Researcher: The target is a pentatricopeptide repeat-containing protein from asterids: MDFKLRNFDSAPYTIWLIGLCQAGRSEEALKIFNILEECGINVSPPSCVMLIRNLCREQNLDQAMDIFLYTLEKGFMLMPRICNQLLKCLLCSQGKAKHALDLVNRMKSMGYDLDSCLHQTTKFLLRGHWNTREMENASPGQTL

The starting nanobody, numbered sequentially, is: EVQLVESGGGLVQAGGSLRLSCVASGITLQFNRMAWYRQPPGNERDWVATIKYVTTRYADSVKGRFTVSRDNAKNTLYLQMNSLEPEDTATYYCWDNTNGIWGQGTLVTVSS

This is the structural model for those sequences.
Amino acid sequence: MDFKLRNFDSAPYTIWLIGLCQAGRSEEALKIFNILEECGINVSPPSCVMLIRNLCREQNLDQAMDIFLYTLEKGFMLMPRICNQLLKCLLCSQGKAKHALDLVNRMKSMGYDLDSCLHQTTKFLLRGHWNTREMENASPGQTL
Amino acid sequence: EVQLVESGGGLVQAGGSLRLSCVASGITLQFNRMAWYRQPPGNERDWVATIKYVTTRYADSVKGRFTVSRDNAKNTLYLQMNSLEPEDTATYYCWDNTNGIWGQGTLVTVSS
Repeated sequence: MDFKLRNFDSAPYTIWLIGLCQAGRSEEALKIFNILEECGINVSPPSCVMLIRNLCREQNLDQAMDIFLYTLEKGFMLMPRICNQLLKCLLCSQGKAKHALDLVNRMKSMGYDLDSCLHQTTKFLLRGHWNTREMENASPGQTL
Repeated sequence: EVQLVESGGGLVQAGGSLRLSCVASGITLQFNRMAWYRQPPGNERDWVATIKYVTTRYADSVKGRFTVSRDNAKNTLYLQMNSLEPEDTATYYCWDNTNGIWGQGTLVTVSS
């Protein structure tokens, strides 16, 4: 009998991951994340939110992006606050703006309503970087 | 268009180490499920390792010896191979599972 059915309770793992994040032990939390994924156990939305928040604070933006991409694949309900936090961190970090633009394009293709989800400051930063990317690479899909 | 170009293969003695690279263009590697496969001479391609977001997985035959990783700034996938054995001799391929695209492969030969 496979006990990895959809009704499996993940609450104990959520408490564990959140506790590690609150203790500033994000590397250990990511190891547990990896083990749960290998076992086929979904990491809960609260755990993902806490991981993204703490990884952004630690400037571990590649890993924060990885957790965010996981939430998109699993179809978890998007929290606008975490999305804005991650995008602002990426857009203000050297060498990460391209990844923020690619993420936004991925979310648009998935049908997310970014006009309602993003803060005006986030939209302003995106527009600035999008215009710079347009000048360098000639965007094939953007029209006005 | 999507292109994957492997490099870093060569001849190495048993017990040695080698690092393979796969440079991608036309995609952002971080968004895709990427994998390494290998084809021993005269055999079918065998799965070696997969990376998707923070999650990595390995074939039992390479666990503890091989490490898959990504450099997002260089859009490059890596396979670090340690404690190489003659049975690891194969052509190694980078695979973008999301798009179904193979690289051309890089040959690794492990001598005894």

Modeller: All structures and binding effects here are computed predictions, with no experimental measurements behind them.

Researcher: Would Q30L/V54I in the binder tighten or loosen its grip on the target?

Modeller: Loosen it greatly, by prediction, so the starting design remains the incumbent. There, binder Gln30 hydrogen-bonds to target Asp66 and the Asp62 backbone, while binder Val54 touches target Phe33, Asp66 and Ile67. Leucine cannot make those bonds, but the variant has no reliable pose to confirm that explanation.

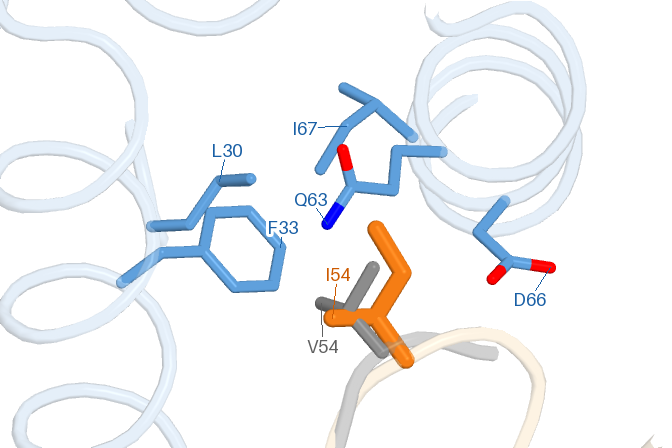
V54I overlaid on the earlier pose near target Phe33, Asp66 and Ile67, with the old side chain gray, the new orange and target residues blue. Only one of the repeated predictions is pictured each time, with dashes for its possible hydrogen bonds; the description keeps to bonds found in a majority of the models.

Researcher: After K52Y/Y53M/T55V, does the nanobody bind more or less avidly?

Modeller: Less avidly, the prediction suggests. Binder Met53 keeps the tyrosine's partners and Val55 reaches target Glu37, but position 52 trades a salt bridge to target Glu73 for a hydrogen bond. The lost charge pairing may contribute.

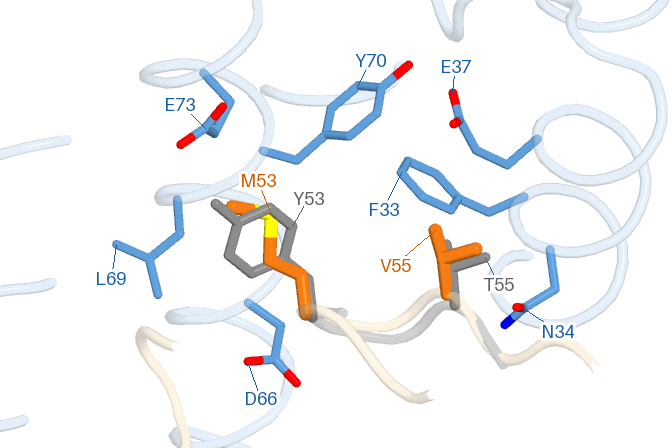
Y53M/T55V with target Glu37, Leu69, Tyr70 and Glu73.

Researcher: Could Y53F weaken the interaction?

Modeller: Unlikely; predicted binding stays similar, and the incumbent stands. Either ring rests against target Asp66, Leu69, Tyr70 and Glu73, so the hydroxyl appears dispensable.

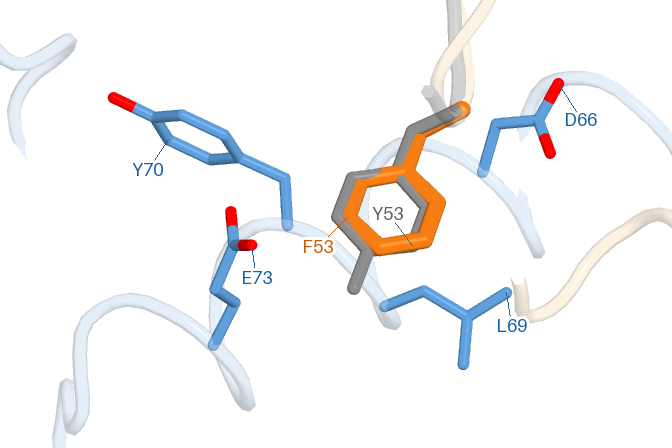
Y53F with target Asp66, Leu69, Tyr70 and Glu73.

Researcher: Would T28P/Y53G tighten or loosen the grip?

Modeller: Loosen it sharply, with no credible complex predicted. Proline lacks the hydroxyl of binder Thr28, which hydrogen-bonds to target Asp102, and glycine removes the whole ring at 53. Either loss could matter.

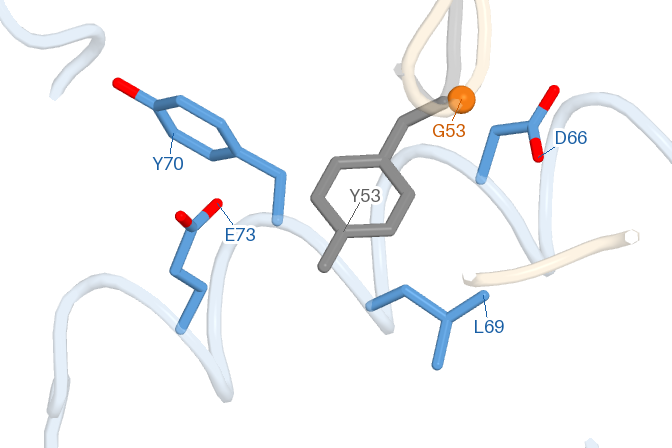
Y53G overlaid on the earlier pose near target Asp66, Leu69, Tyr70 and Glu73.

Researcher: After F31W/Y53W/V54I, is binding more or less avid?

Modeller: Far less avid, as modelled. In the incumbent's CDR1 loop, Phe31 fits against target Met65, Leu69, Asp102 and Leu103. Enlarging three interface side chains may overcrowd the site, though no dependable pose shows this.

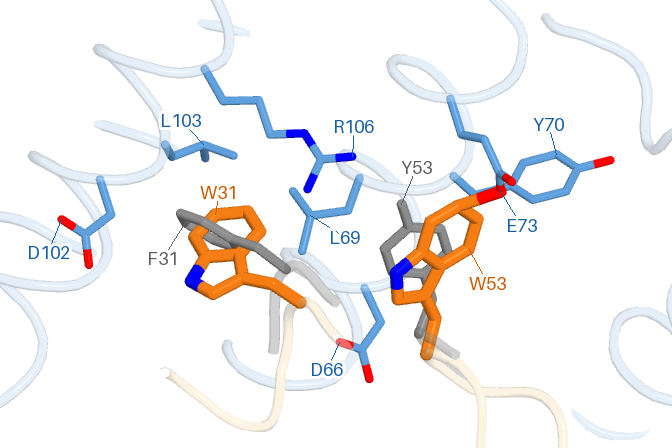
F31W/Y53W with target Leu69, Tyr70, Asp102 and Leu103.

Researcher: Could F31Y/Y53W weaken the interaction?

Modeller: Yes, it is predicted to. Binder Trp53 keeps the same partners, but Tyr31 touches target Arg106 instead of Leu103, and binder Thr28 loses its bond to target Asp102. An added hydroxyl may suit the partly hydrophobic site around 31 poorly.

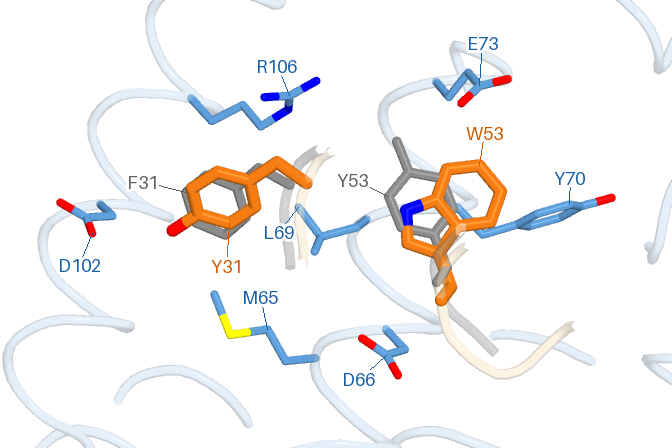
F31Y/Y53W with target Met65, Tyr70, Asp102 and Arg106.

Researcher: Would K52G/Y53L/R57N tighten or loosen the grip?

Modeller: The computed grip is much looser, and the binder's placement uncertain. These CDR2 replacements remove the lysine paired with target Glu73, the ring at 53, and the arginine bonded to the backbone of target Glu37. Their effects cannot be separated.

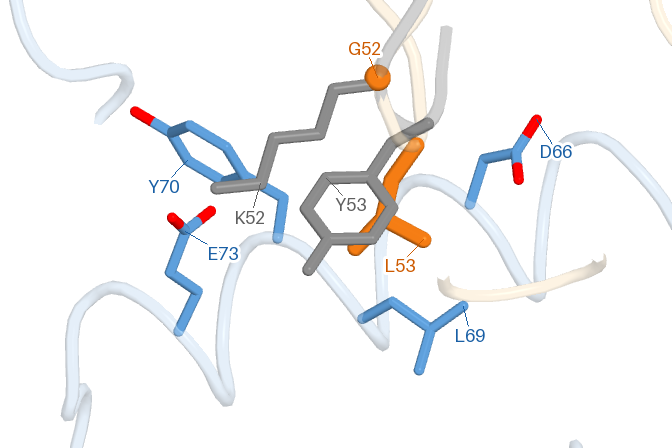
K52G/Y53L overlaid on the earlier pose near target Leu69, Tyr70 and Glu73.

Researcher: After Y53F/T55I/N97E, does the nanobody bind more or less avidly?

Modeller: More avidly, by prediction, and this variant becomes the incumbent. Binder Thr55 only grazes the surface, whereas Ile55 lies against target Phe33, Glu37 and Tyr70. Binder Phe53 keeps its contacts, and position 97 in CDR3 has no lasting contact before or after. Hydrophobic packing beside the target's rings is a plausible reason, but no variant isolates it.

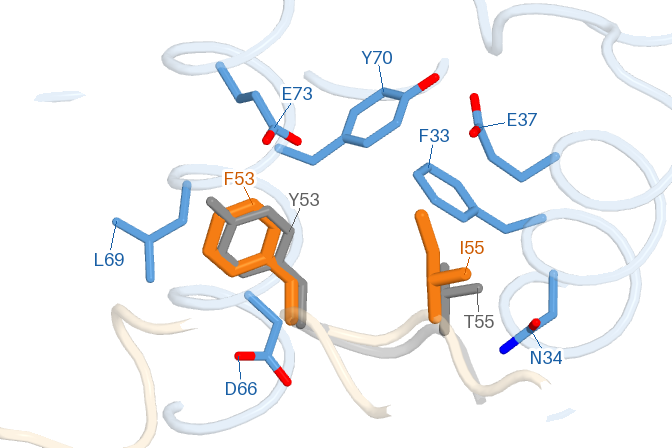
Y53F/T55I with target Phe33, Glu37, Leu69 and Tyr70.

Researcher: Could F53A/R57H weaken the interaction?

Modeller: Yes, a large loss is predicted. Binder Ala53 retains only target Asp66, giving up Leu69, Tyr70 and Glu73. Binder His57 meets target Glu38, and CDR1 gains hydrogen bonds to target Arg106, but these apparently cannot make up for the lost packing.

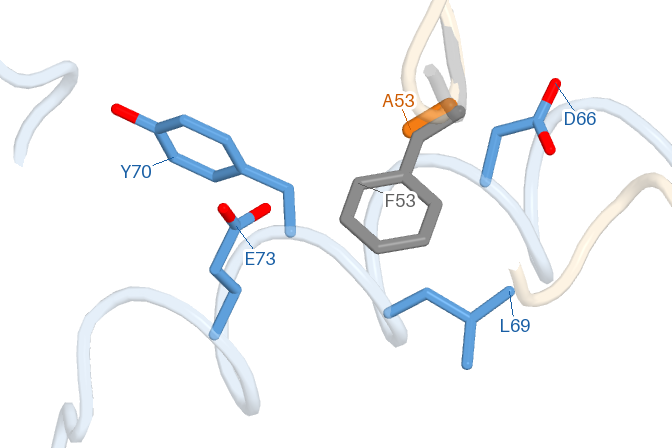
F53A with target Asp66, Leu69, Tyr70 and Glu73.

Researcher: Would F53N tighten or loosen the grip?

Modeller: Loosen it, as modelled. Binder Asn53 still touches target Asp66, Leu69 and Tyr70, and hydrogen-bonds to Glu73. A small polar amide probably covers this stretch of helix less well than a ring, despite the new bond.

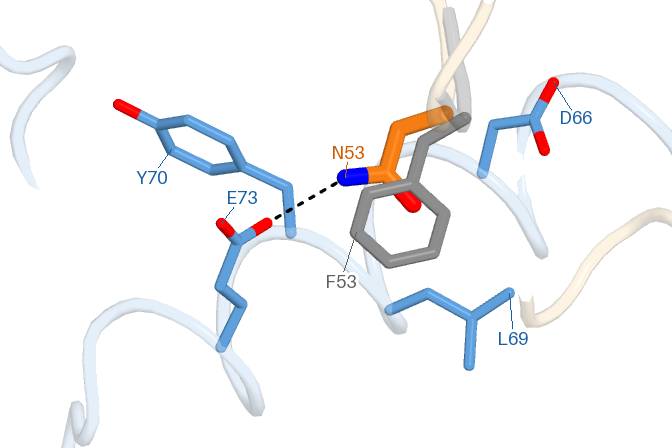
F53N with target Asp66, Leu69, Tyr70 and Glu73.

Researcher: After T28Y, is binding more or less avid?

Modeller: Less avid, the prediction indicates. The incumbent's Thr28 hydrogen-bonds to target Lys98 and Asp102, while tyrosine merely leans on Asp102. Its hydroxyl presumably sits too far out to reproduce those bonds.

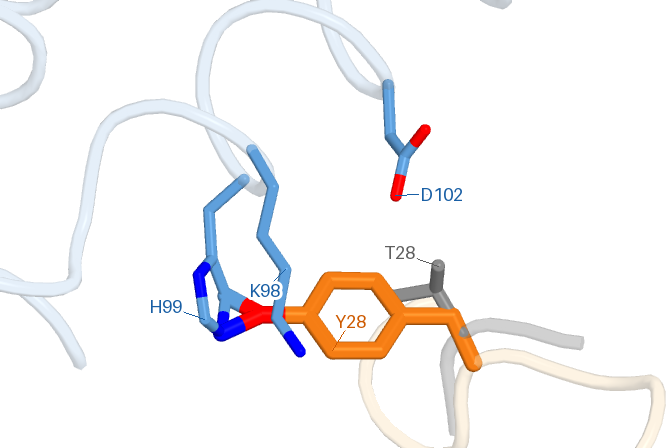
T28Y with target Lys98, His99 and Asp102.

Researcher: Could V54L/T56R weaken the interaction?

Modeller: Unlikely; it is expected to strengthen it, and both replacements join the incumbent. Binder Leu54 keeps target Phe33 and Ile67 and adds Asp66, though its backbone no longer bonds to Asn34. Binder Arg56 has no stable partner, while the Phe31 backbone gains a bond to target Arg106. Leucine may fill the hydrophobic patch better, but the credit belongs to the pair.

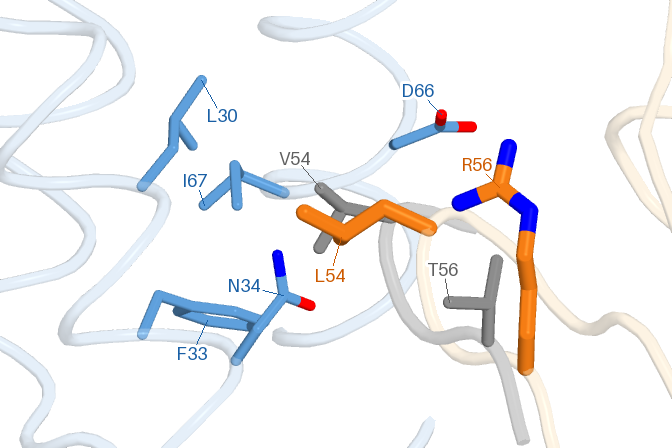
V54L/T56R with target Phe33, Asn34, Asp66 and Ile67.

Researcher: Would F31L tighten or loosen the grip?

Modeller: Tighten it, by prediction, giving a new incumbent. Binder Leu31 holds target Met65, Leu69, Asp102 and Leu103, and stops pressing on Arg106 while keeping its backbone bond there. Binder Thr28 also settles against target Asp102. A smaller, flexible hydrophobe may let the loop seat more snugly.

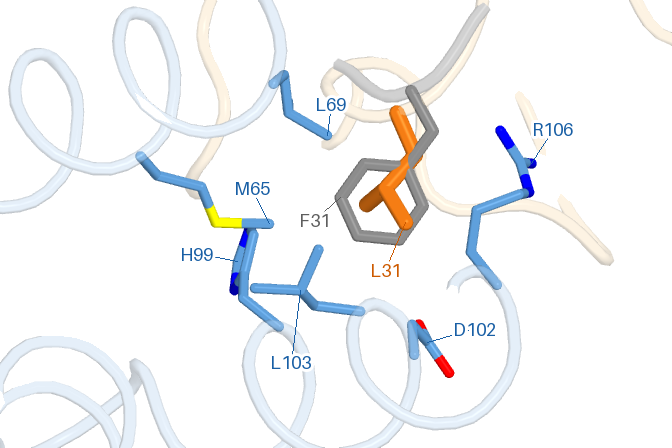
F31L with target Met65, Leu69, Asp102, Leu103 and Arg106.

Researcher: After L31V/R33K/F53W, does the nanobody bind more or less avidly?

Modeller: Less avidly, as computed. Binder Val31 seems too short, reaching only target Asp102. Binder Lys33 preserves the salt bridge to target Glu73 but lies near the like charge of Arg106, which loses its bonds to binder positions 31 and 32. A new hydrogen bond from binder Trp53 to target Glu73 does not rescue the variant.

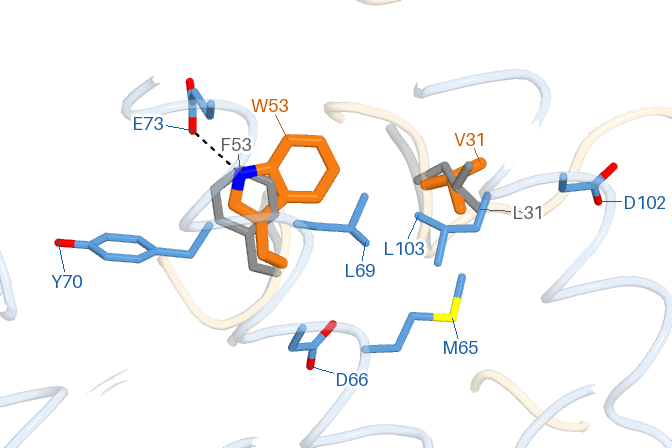
L31V/F53W with target Met65, Leu69, Glu73 and Asp102.

Researcher: Could T28K/L54K weaken the interaction?

Modeller: Yes, severely, according to the prediction, which yields no trustworthy pose. One lysine would sit near the positive charge of target Lys98, and the other against hydrophobic Phe33 and Ile67. Both are plausible penalties.

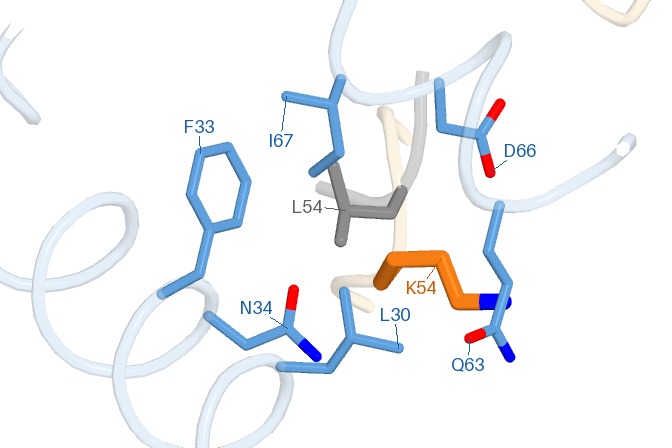
L54K with target Phe33, Asp66 and Ile67.

Researcher: Would Q30G/K52G/F53Y tighten or loosen the grip?

Modeller: Loosen it greatly, with no convincing complex predicted. The glycines remove side chains bonded to target Asp62, Asp66 and Glu73, and may make the loops floppier. They are the likelier culprits, since tyrosine and phenylalanine at 53 behave alike in the starting design.

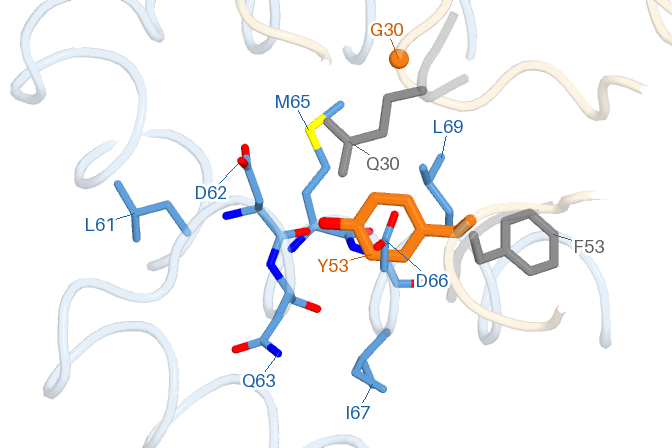
Q30G/F53Y overlaid on the earlier pose near target Asp62, Met65, Asp66 and Leu69.

Researcher: After Q30N, is binding more or less avid?

Modeller: Far less avid, by prediction. Binder Gln30 bonds to target Asp66 and the Asp62 backbone and rests on Met65. Asparagine only brushes target Met65, Leu69 and His99. One methylene shorter, the same amide apparently cannot reach its partners.

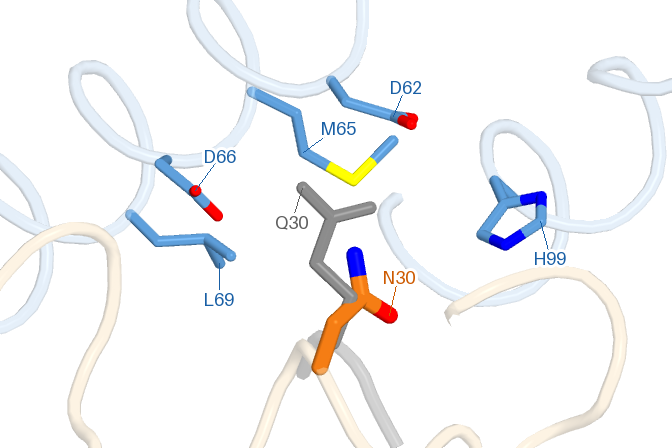
Q30N with target Asp62, Met65 and Asp66.

Researcher: Which design is best overall?

Modeller: The incumbent carrying F31L/Y53F/V54L/T55I/T56R/N97E, predicted to bind far better than the start through a confidently modelled interface: EVQLVESGGGLVQAGGSLRLSCVASGITLQLNRMAWYRQPPGNERDWVATIKFLIRRYADSVKGRFTVSRDNAKNTLYLQMNSLEPEDTATYYCWDETNGIWGQGTLVTVSS

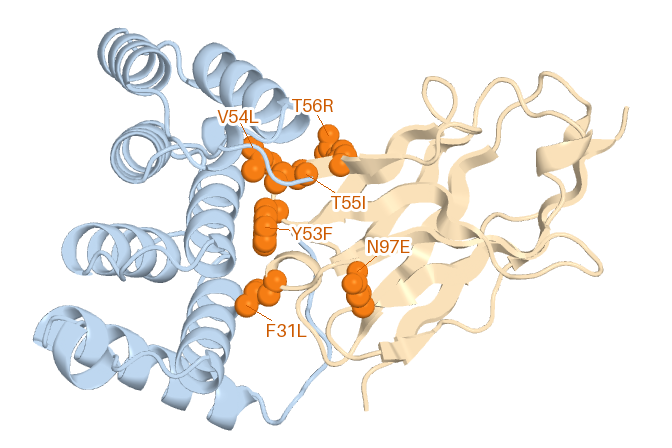
The final complex, with the target pale blue, the binder pale orange and side chains that differ from the start as orange spheres.

Researcher: What does this target want from a binder?

Modeller: The predictions favor CDR1 and CDR2 laying well-sized hydrophobic side chains across its helices. That means leucine at binder position 31 against target Met65, Leu69 and Leu103, and phenylalanine or tyrosine at 53 against target Leu69 and Tyr70. Binder Leu54 and Ile55 cover target Phe33, Ile67 and Tyr70, though each is favored only alongside other replacements.

They also favor polar groups with suitable reach: binder Gln30 for target Asp62 and Asp66, and binder Thr28 for target Lys98 and Asp102. Positive residues meet the acidic surface, with binder Arg33 and Lys52 at target Glu73, binder Arg57 at target Glu37, and framework Arg70 at target Asp66.

They disfavor shortening binder Gln30, a bulky ring at 28 and a small polar residue at 53. Combined replacements also caution against glycine at contact positions, lysine at 28 or 54, losing the charge at 52, and valine or larger aromatics at 31.